# Substitutions in a helical minibinder against cytochrome c

A cysteine is the most distinctive residue of this site on a cytochrome c from Burkholderiales. It belongs to the CXXCH motif through which such proteins attach their heme. It sits in a helix beside a threonine, and the surrounding loops supply prolines, a serine, a glutamate, an isoleucine, a glycine and a valine.

Target sequence: MTRPDPSLRQTLAGLLLPLLAAGFCPAAQAAEDTQTQRGRELFTAKAAPPCATCHTLAAAGSSGEIGPVLDELKPDAARVRRVLQSGLGVMPSYAGKLDAADIEALAQFVSRSAGAVKP

Starting minibinder, 77 residues: GLSREQREELKEIIIETLIQQIKTLLTILGLAKKYYERNKGDPGKGREAKRNKEIVKKVVARKVAERIAAIKAIKAL

Computed backbone of the complex, before any changes:
């Protein structure tokens, strides 16, 4: 054999390609903690109204234009928690709709996803 | 392809999703109207609340009209 074996390169590429495709799905989802998963779920769909309808947050895939762009505002968790509890202007309070764990899940998801300085 | 039964179920799911989005948009407009009503007597907040209400009304009207048109198009299929 005067050249590298093409079947060895295909074998390695074949193994790496399936592993790369499979590797980004199950392990990444299992590593995301329950709080982060819940915060994302509330932001996109389960909060009433959903945050995504009014807010842009790239990590959530939202492009709402009615409220502040969260990627620019970079609110820390304490600010998100406070506003969710009290409301602000057009944004309603969620205190009667979401429990403390859900409010904390949203606060952590938003602050970390928008790139806030550590709360 | 999809069976006739599967196509009809998919149409129903899409229409229900569009209806839920319309309900959410109308709720948001209601919030802007309530904020304006609470603040219309305050010269600073009242002017801002009125401006925000008008912006929200235009955005909601457009997005609702788009969803109604989509529902009509799907029902015609």
């Amino acid at each position: 054999m005067t050249r590298p074996d093409p079947s060895l390169r295909q074998t390695l590429a074949g193994l790496l390609l399936p592993l790369l495709a499979a590797g980004f799905c199950p392990a990444a989802q299992a590593a995301e903690d329950t709080q982060t998963q819940r915060g994302r779920e509330l932001f996109t769909a389960k909060a009433a109204p959903p945050c995504a309808t009014c807010h842009t947050l790239a990590a959530a895939g939202s492009s709402g234009e009615i409220g502040p762009v969260l990627d620019e505002l970079k609110p820390d968790a304490a600010r998100v928690r406070r506003v969710l509890q009290s409301g602000l202007g057009v944004m309603p309070s969620y205190a009667g709709k979401l429990d403390a764990a859900d409010i904390e899940a949203l606060a952590q998801f938003v602050s970390r996803s928008a790139g806030a300085v550590k709360p | 392809g999809l069976s006739r039964e599967q196509r009809e179920e998919l149409k129903e799911i899409i229409i229900e999703t569009l209806i839920q989005q319309i309900k959410t948009l109308l709720t948001i407009l209601g919030l802007a109207k309530k904020y304006y009503e609470r603040n219309k007597g305050d010269p600073g907040k009242g002017r801002e609340a009125k401006r925000n209400k008008e912006i929200v009304k235009k955005v909601v009207a457009r997005k609702v009209a788009e969803r109604i048109a989509a529902i009509k198009a799907i029902k015609a299929l």

Every structure and binding outcome described here was predicted by computation, and none was measured.

In the starting design, the binder's first helix made most of the contacts. Its T24 lay against target T53, I28 against T53, C54 and I66, L31 against P92, A32 against V90, and Y35 against G89 and V90. From the second helix, V59 reached target I66.

## Step 1: I28V

I28V gave a large predicted gain over the starting design. Valine kept the first helix in contact with target C54 and I66 but gave up T53, while binder L31 gained a contact with target P49 and binder V56 with target I66. Valine is isoleucine less one carbon, so the smaller nonpolar side chain may have let both helices settle closer. The substitution was carried forward.

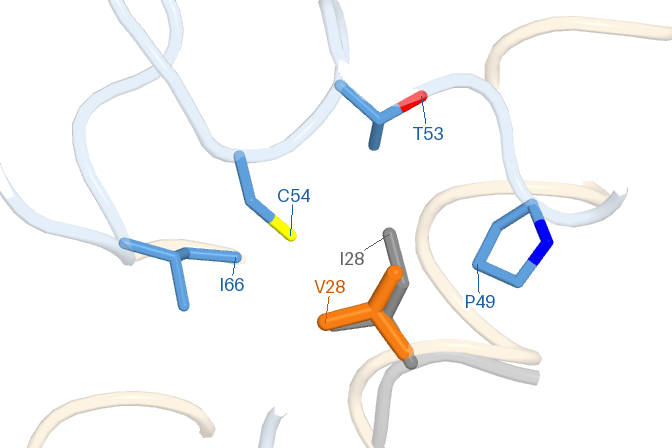
I28V with target P49, T53, C54 and I66, showing the old side chain in gray, the new one in orange and target residues in blue. Dashes in these pictures mark polar contacts in a single prediction; the text counts only contacts that most of the models share.

## Step 2: I55R

I55R was predicted to boost binding and was kept. On the second helix, isoleucine had made no consistent contact with the target, whereas arginine formed hydrogen bonds to the backbone of target E65 and I66. Loops often leave backbone carbonyls exposed, and a long hydrogen-bond donor probably suited them in a way that a hydrocarbon could not.

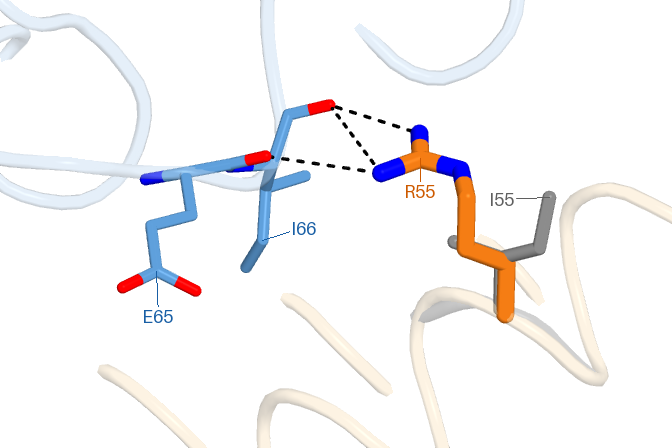
I55R with target E65 and I66, the old binder laid onto the new pose.

## Step 3: K63H

K63H came out behind the best design so far in the prediction. This second-helix lysine had rested against target E65 and formed a salt bridge with it, while histidine offered only a hydrogen bond. Being shorter and mostly uncharged at neutral pH, histidine was probably a poorer partner for the glutamate. Lysine stayed.

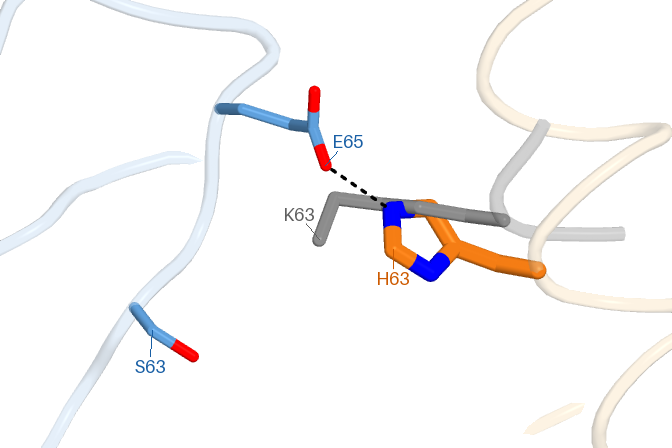
K63H with target S63 and E65.

## Step 4: E9M

E9M left predicted binding essentially unchanged. Neither glutamate nor methionine made a lasting target contact from this position early in the first helix, which likely explains why removing a charge mattered so little. The substitution was not adopted.

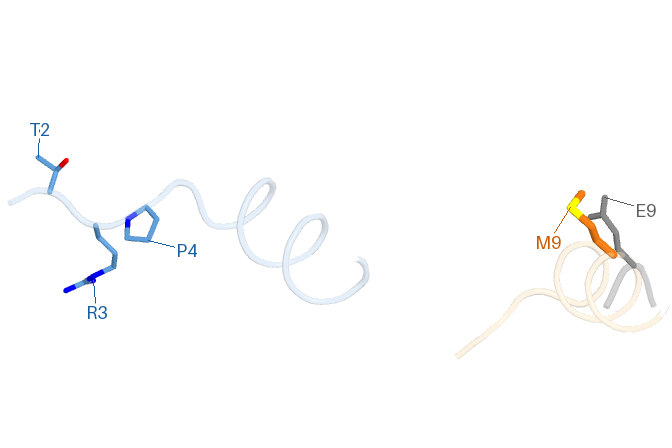
E9M with target T2, R3 and P4.

## Step 5: L31S

With L31S, the design was far less likely to bind, by the model. Leucine had extended from the first helix to target P92, and the serine variant could not be placed on the target with confidence. A proline ring presents a nonpolar surface that a small, polar side chain would presumably cover poorly. Leucine was retained.

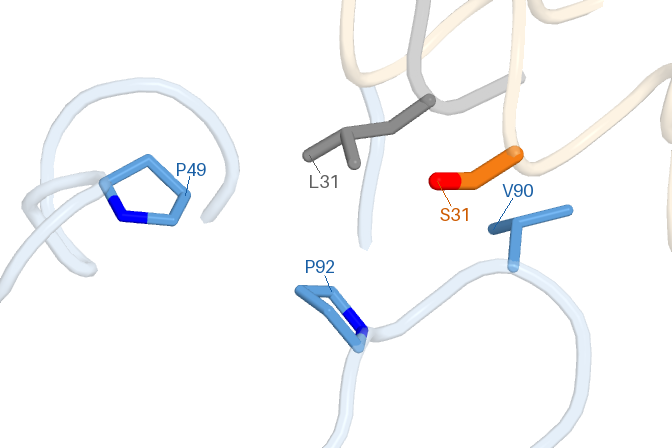
L31S with target P49, V90 and P92.

## Step 6: N52E

N52E came out ahead in the prediction and joined the best design so far. Both asparagine and glutamate only grazed target V90 from the second helix, and binder R55 lost its hydrogen bond to the backbone of target E65. These contacts do not explain the gain.

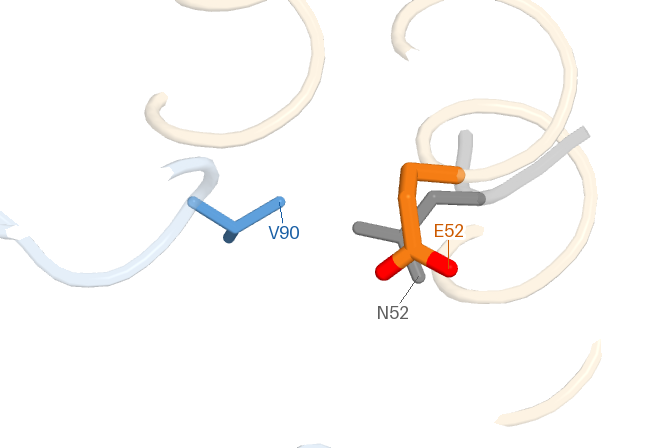
N52E with target V90.

## Step 7: L31F

L31F was expected neither to help nor to hurt. Leucine by now touched target P49 and P92, and phenylalanine kept both while adding V90. Taken with the serine result, this suggested that the position needed a sizeable nonpolar side chain, but that bulk beyond leucine added little. The design kept leucine, with which binder V28 also held a contact to target P49 that the variant lost.

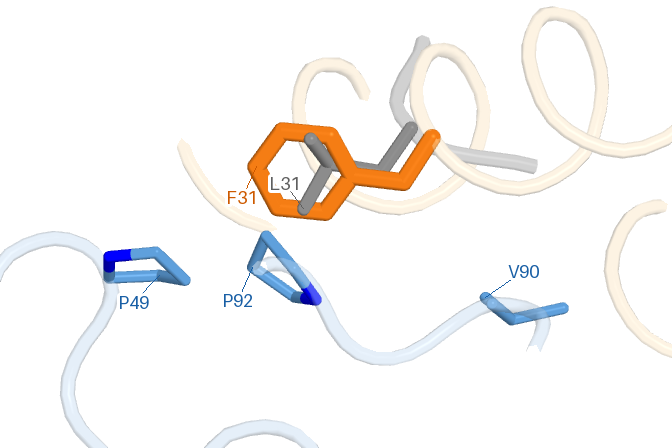
L31F with target P49, V90 and P92.

## Step 8: V60R

V60R produced a large predicted loss and was dropped. Valine, on the second helix, had only brushed target I66, yet with arginine the model found no reliable binding arrangement. A long, charged side chain may have crowded the interface or disturbed the binder's own packing. A residue with little target contact can still have little room around it.

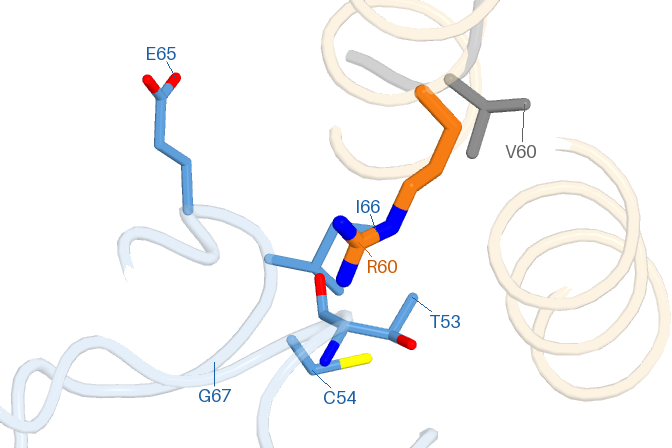
V60R laid onto the earlier design's pose, with target T53, C54, E65, I66 and G67.

## Step 9: Y35R

Y35R was predicted to diminish binding. The first-helix tyrosine had lain across target G89 and V90, whereas arginine met only G89. Its charge may have been ill suited to this uncharged stretch of loop, although this comparison alone could not separate that effect from the missing V90 contact. Tyrosine remained.

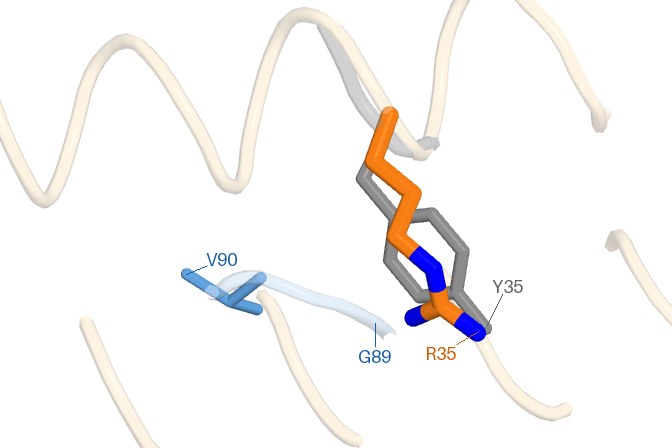
Y35R with target G89 and V90, the old binder laid onto the new pose.

## Step 10: V59I

V59I came out level with the best design so far in the prediction. Isoleucine preserved valine's contact from the second helix to target I66 and also reached E65. Both side chains apparently served the nonpolar contact, and an extra carbon beside a charged residue may have offered little. Valine was kept.

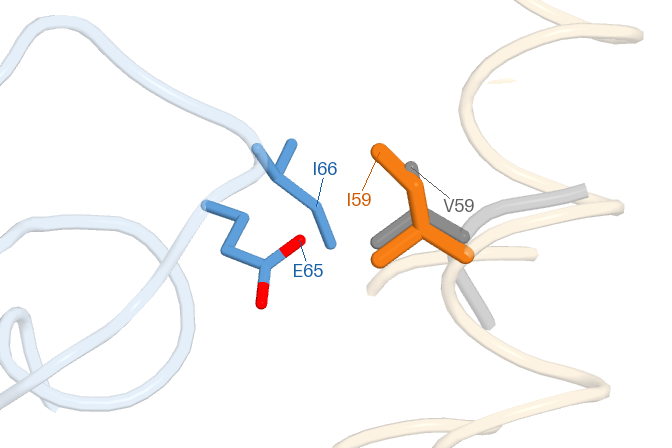
V59I with target E65 and I66.

## Step 11: R55H

R55H was expected to hurt binding. Arginine had been hydrogen-bonded to the backbone of target I66. Histidine bonded to the backbone of E65 instead, and binder E52 settled against target V90. Neither new contact appeared to compensate, so arginine's reach or charge probably counted for more than simply having a hydrogen bond. Arginine stayed.

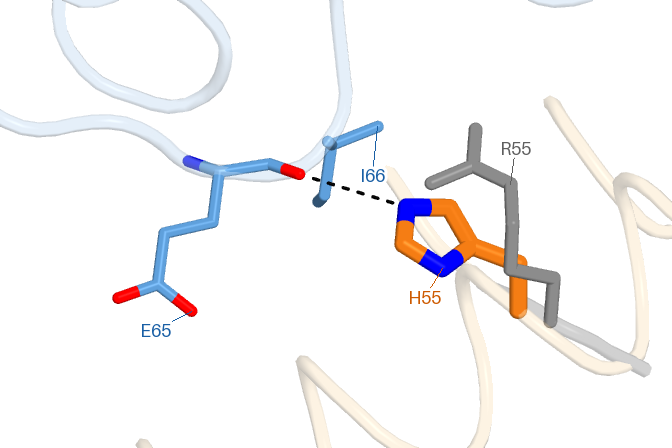
R55H with target E65 and I66.

## Step 12: R62H

R62H made no appreciable difference to predicted binding and was not carried forward. This second-helix arginine had formed a salt bridge with target E65, while histidine had no persistent target contact. Since the same replacement at binder K63 had brought a predicted loss, the two salt bridges to this glutamate seemed unequal, with that from R62 the more dispensable.

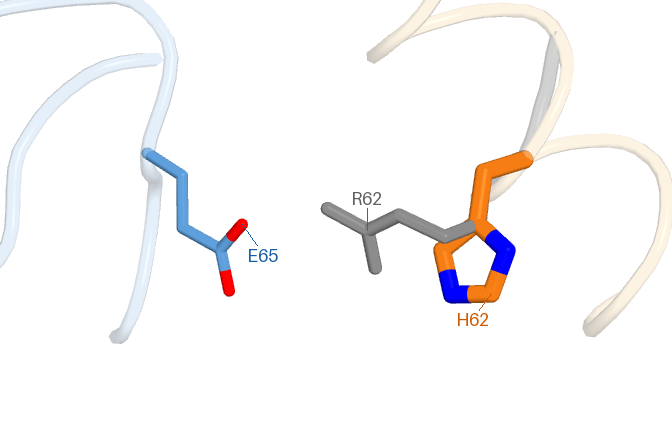
R62H with target E65.

## Step 13: V28Q

V28Q fell far behind in the prediction. Valine had been nestled among target P49, C54 and I66, and the glutamine variant yielded no trustworthy placement. Glutamine is longer, and its amide needs hydrogen-bond partners that this nonpolar patch was unlikely to supply. Together with step 1, the result pointed to a snug space for a small hydrophobic residue. Valine was retained.

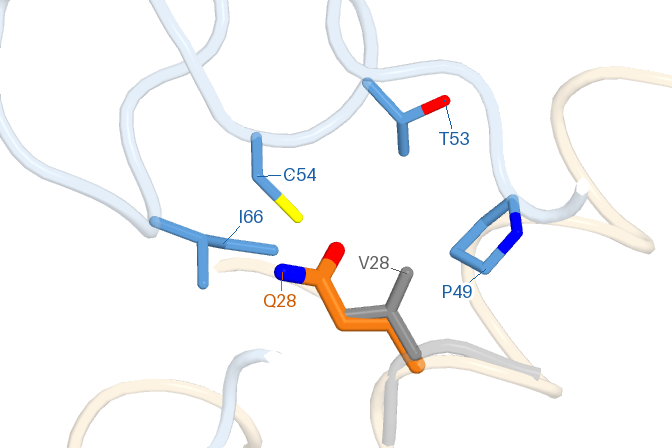
V28Q laid onto the earlier design's pose, with target P49, T53, C54 and I66.

## Step 14: V60Y

V60Y made the design much less likely to bind, by the model, and was set aside. Valine's glancing touch on target I66 gave way to no stable contact at all, too small a change to explain the size of the loss. Arginine and tyrosine differ in chemistry but are both much larger than valine, so limited space was a plausible common cause.

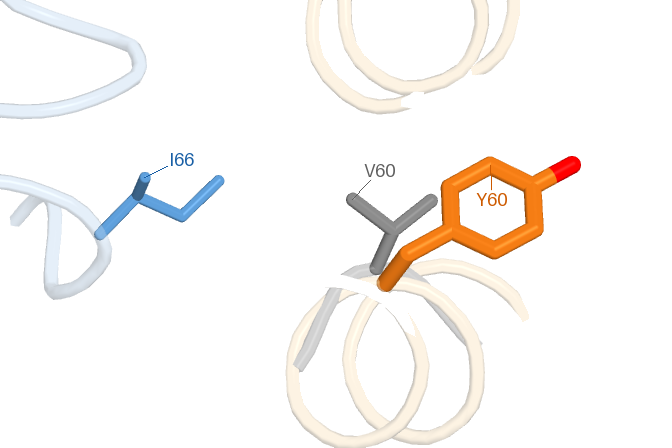
V60Y with target I66.

## Step 15: T24N

T24N brought a predicted gain and was carried forward. On the first helix, threonine had touched only target T53. Asparagine kept that contact and added P50, while binder V28 also came against target T53. The amide reaches slightly farther than threonine's side chain, and with no new hydrogen bond to the target in view, closer packing was the likelier benefit.

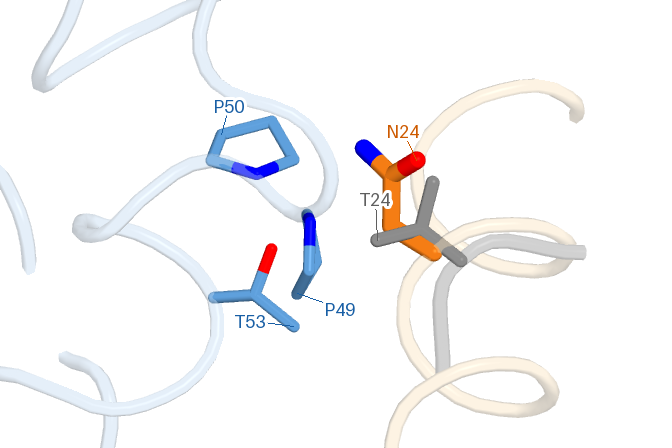
T24N with target P49, P50 and T53.

## Step 16: Y35Q

With Y35Q, the design was about as likely to bind as before, by the model. Glutamine retained the contact with target G89 and lost V90, which binder E52 now touched. Arginine had lost the same contact and fared worse, so either glutamine's neutrality or the cover from E52 may have made the difference. The aromatic ring did not appear essential, but tyrosine stayed.

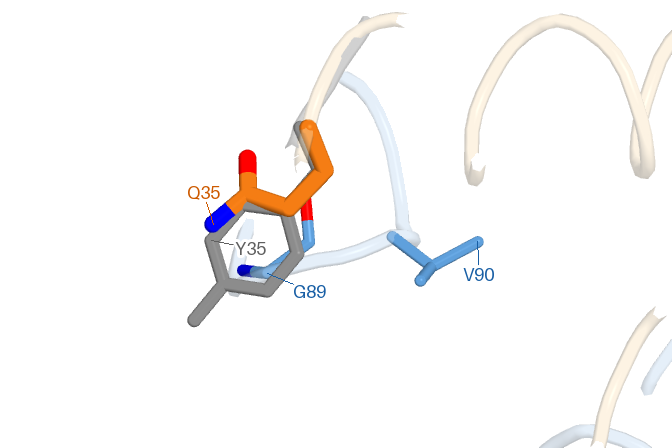
Y35Q with target G89 and V90.

## The final design: T24N+I28V+N52E+I55R

The best design overall carried T24N+I28V+N52E+I55R. It came out far ahead of the starting design in the prediction, and its interface was modelled with confidence.

Final sequence: GLSREQREELKEIIIETLIQQIKNLLTVLGLAKKYYERNKGDPGKGREAKREKERVKKVVARKVAERIAAIKAIKAL

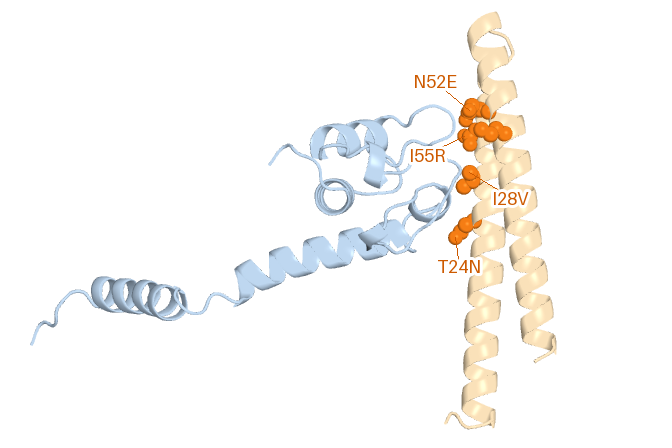
The whole final complex, with the target in pale blue, the binder in pale orange and the side chains that differ from the start as orange spheres.

## What this target wants from a binder

The predictions favored a closely fitted nonpolar center. On the binder's first helix, that meant a small valine at 28 against target P49, T53, C54 and I66, and leucine or phenylalanine at 31 against P49 and P92. Asparagine was preferred at 24, beside target P50 and T53, and either tyrosine or glutamine served at 35, beside G89. Binder L25, A32 and V56 touched target T53, V90 and I66 respectively, but were never varied.

On the second helix, the predictions favored valine or isoleucine at 59 against target I66, flanked by long, positive side chains: arginine at 55 for the backbone of target I66, and lysine at 63 for the carboxylate of target E65. The salt bridge from binder R62 seemed optional, and glutamate was preferred at 52 for reasons the contacts left unclear.

The choices to avoid, by the model, were above all extra length or polarity at binder position 28, a small polar residue at 31, and bulk at 60. Arginine at 35 and histidine at 55 or 63 carried smaller but clear predicted costs.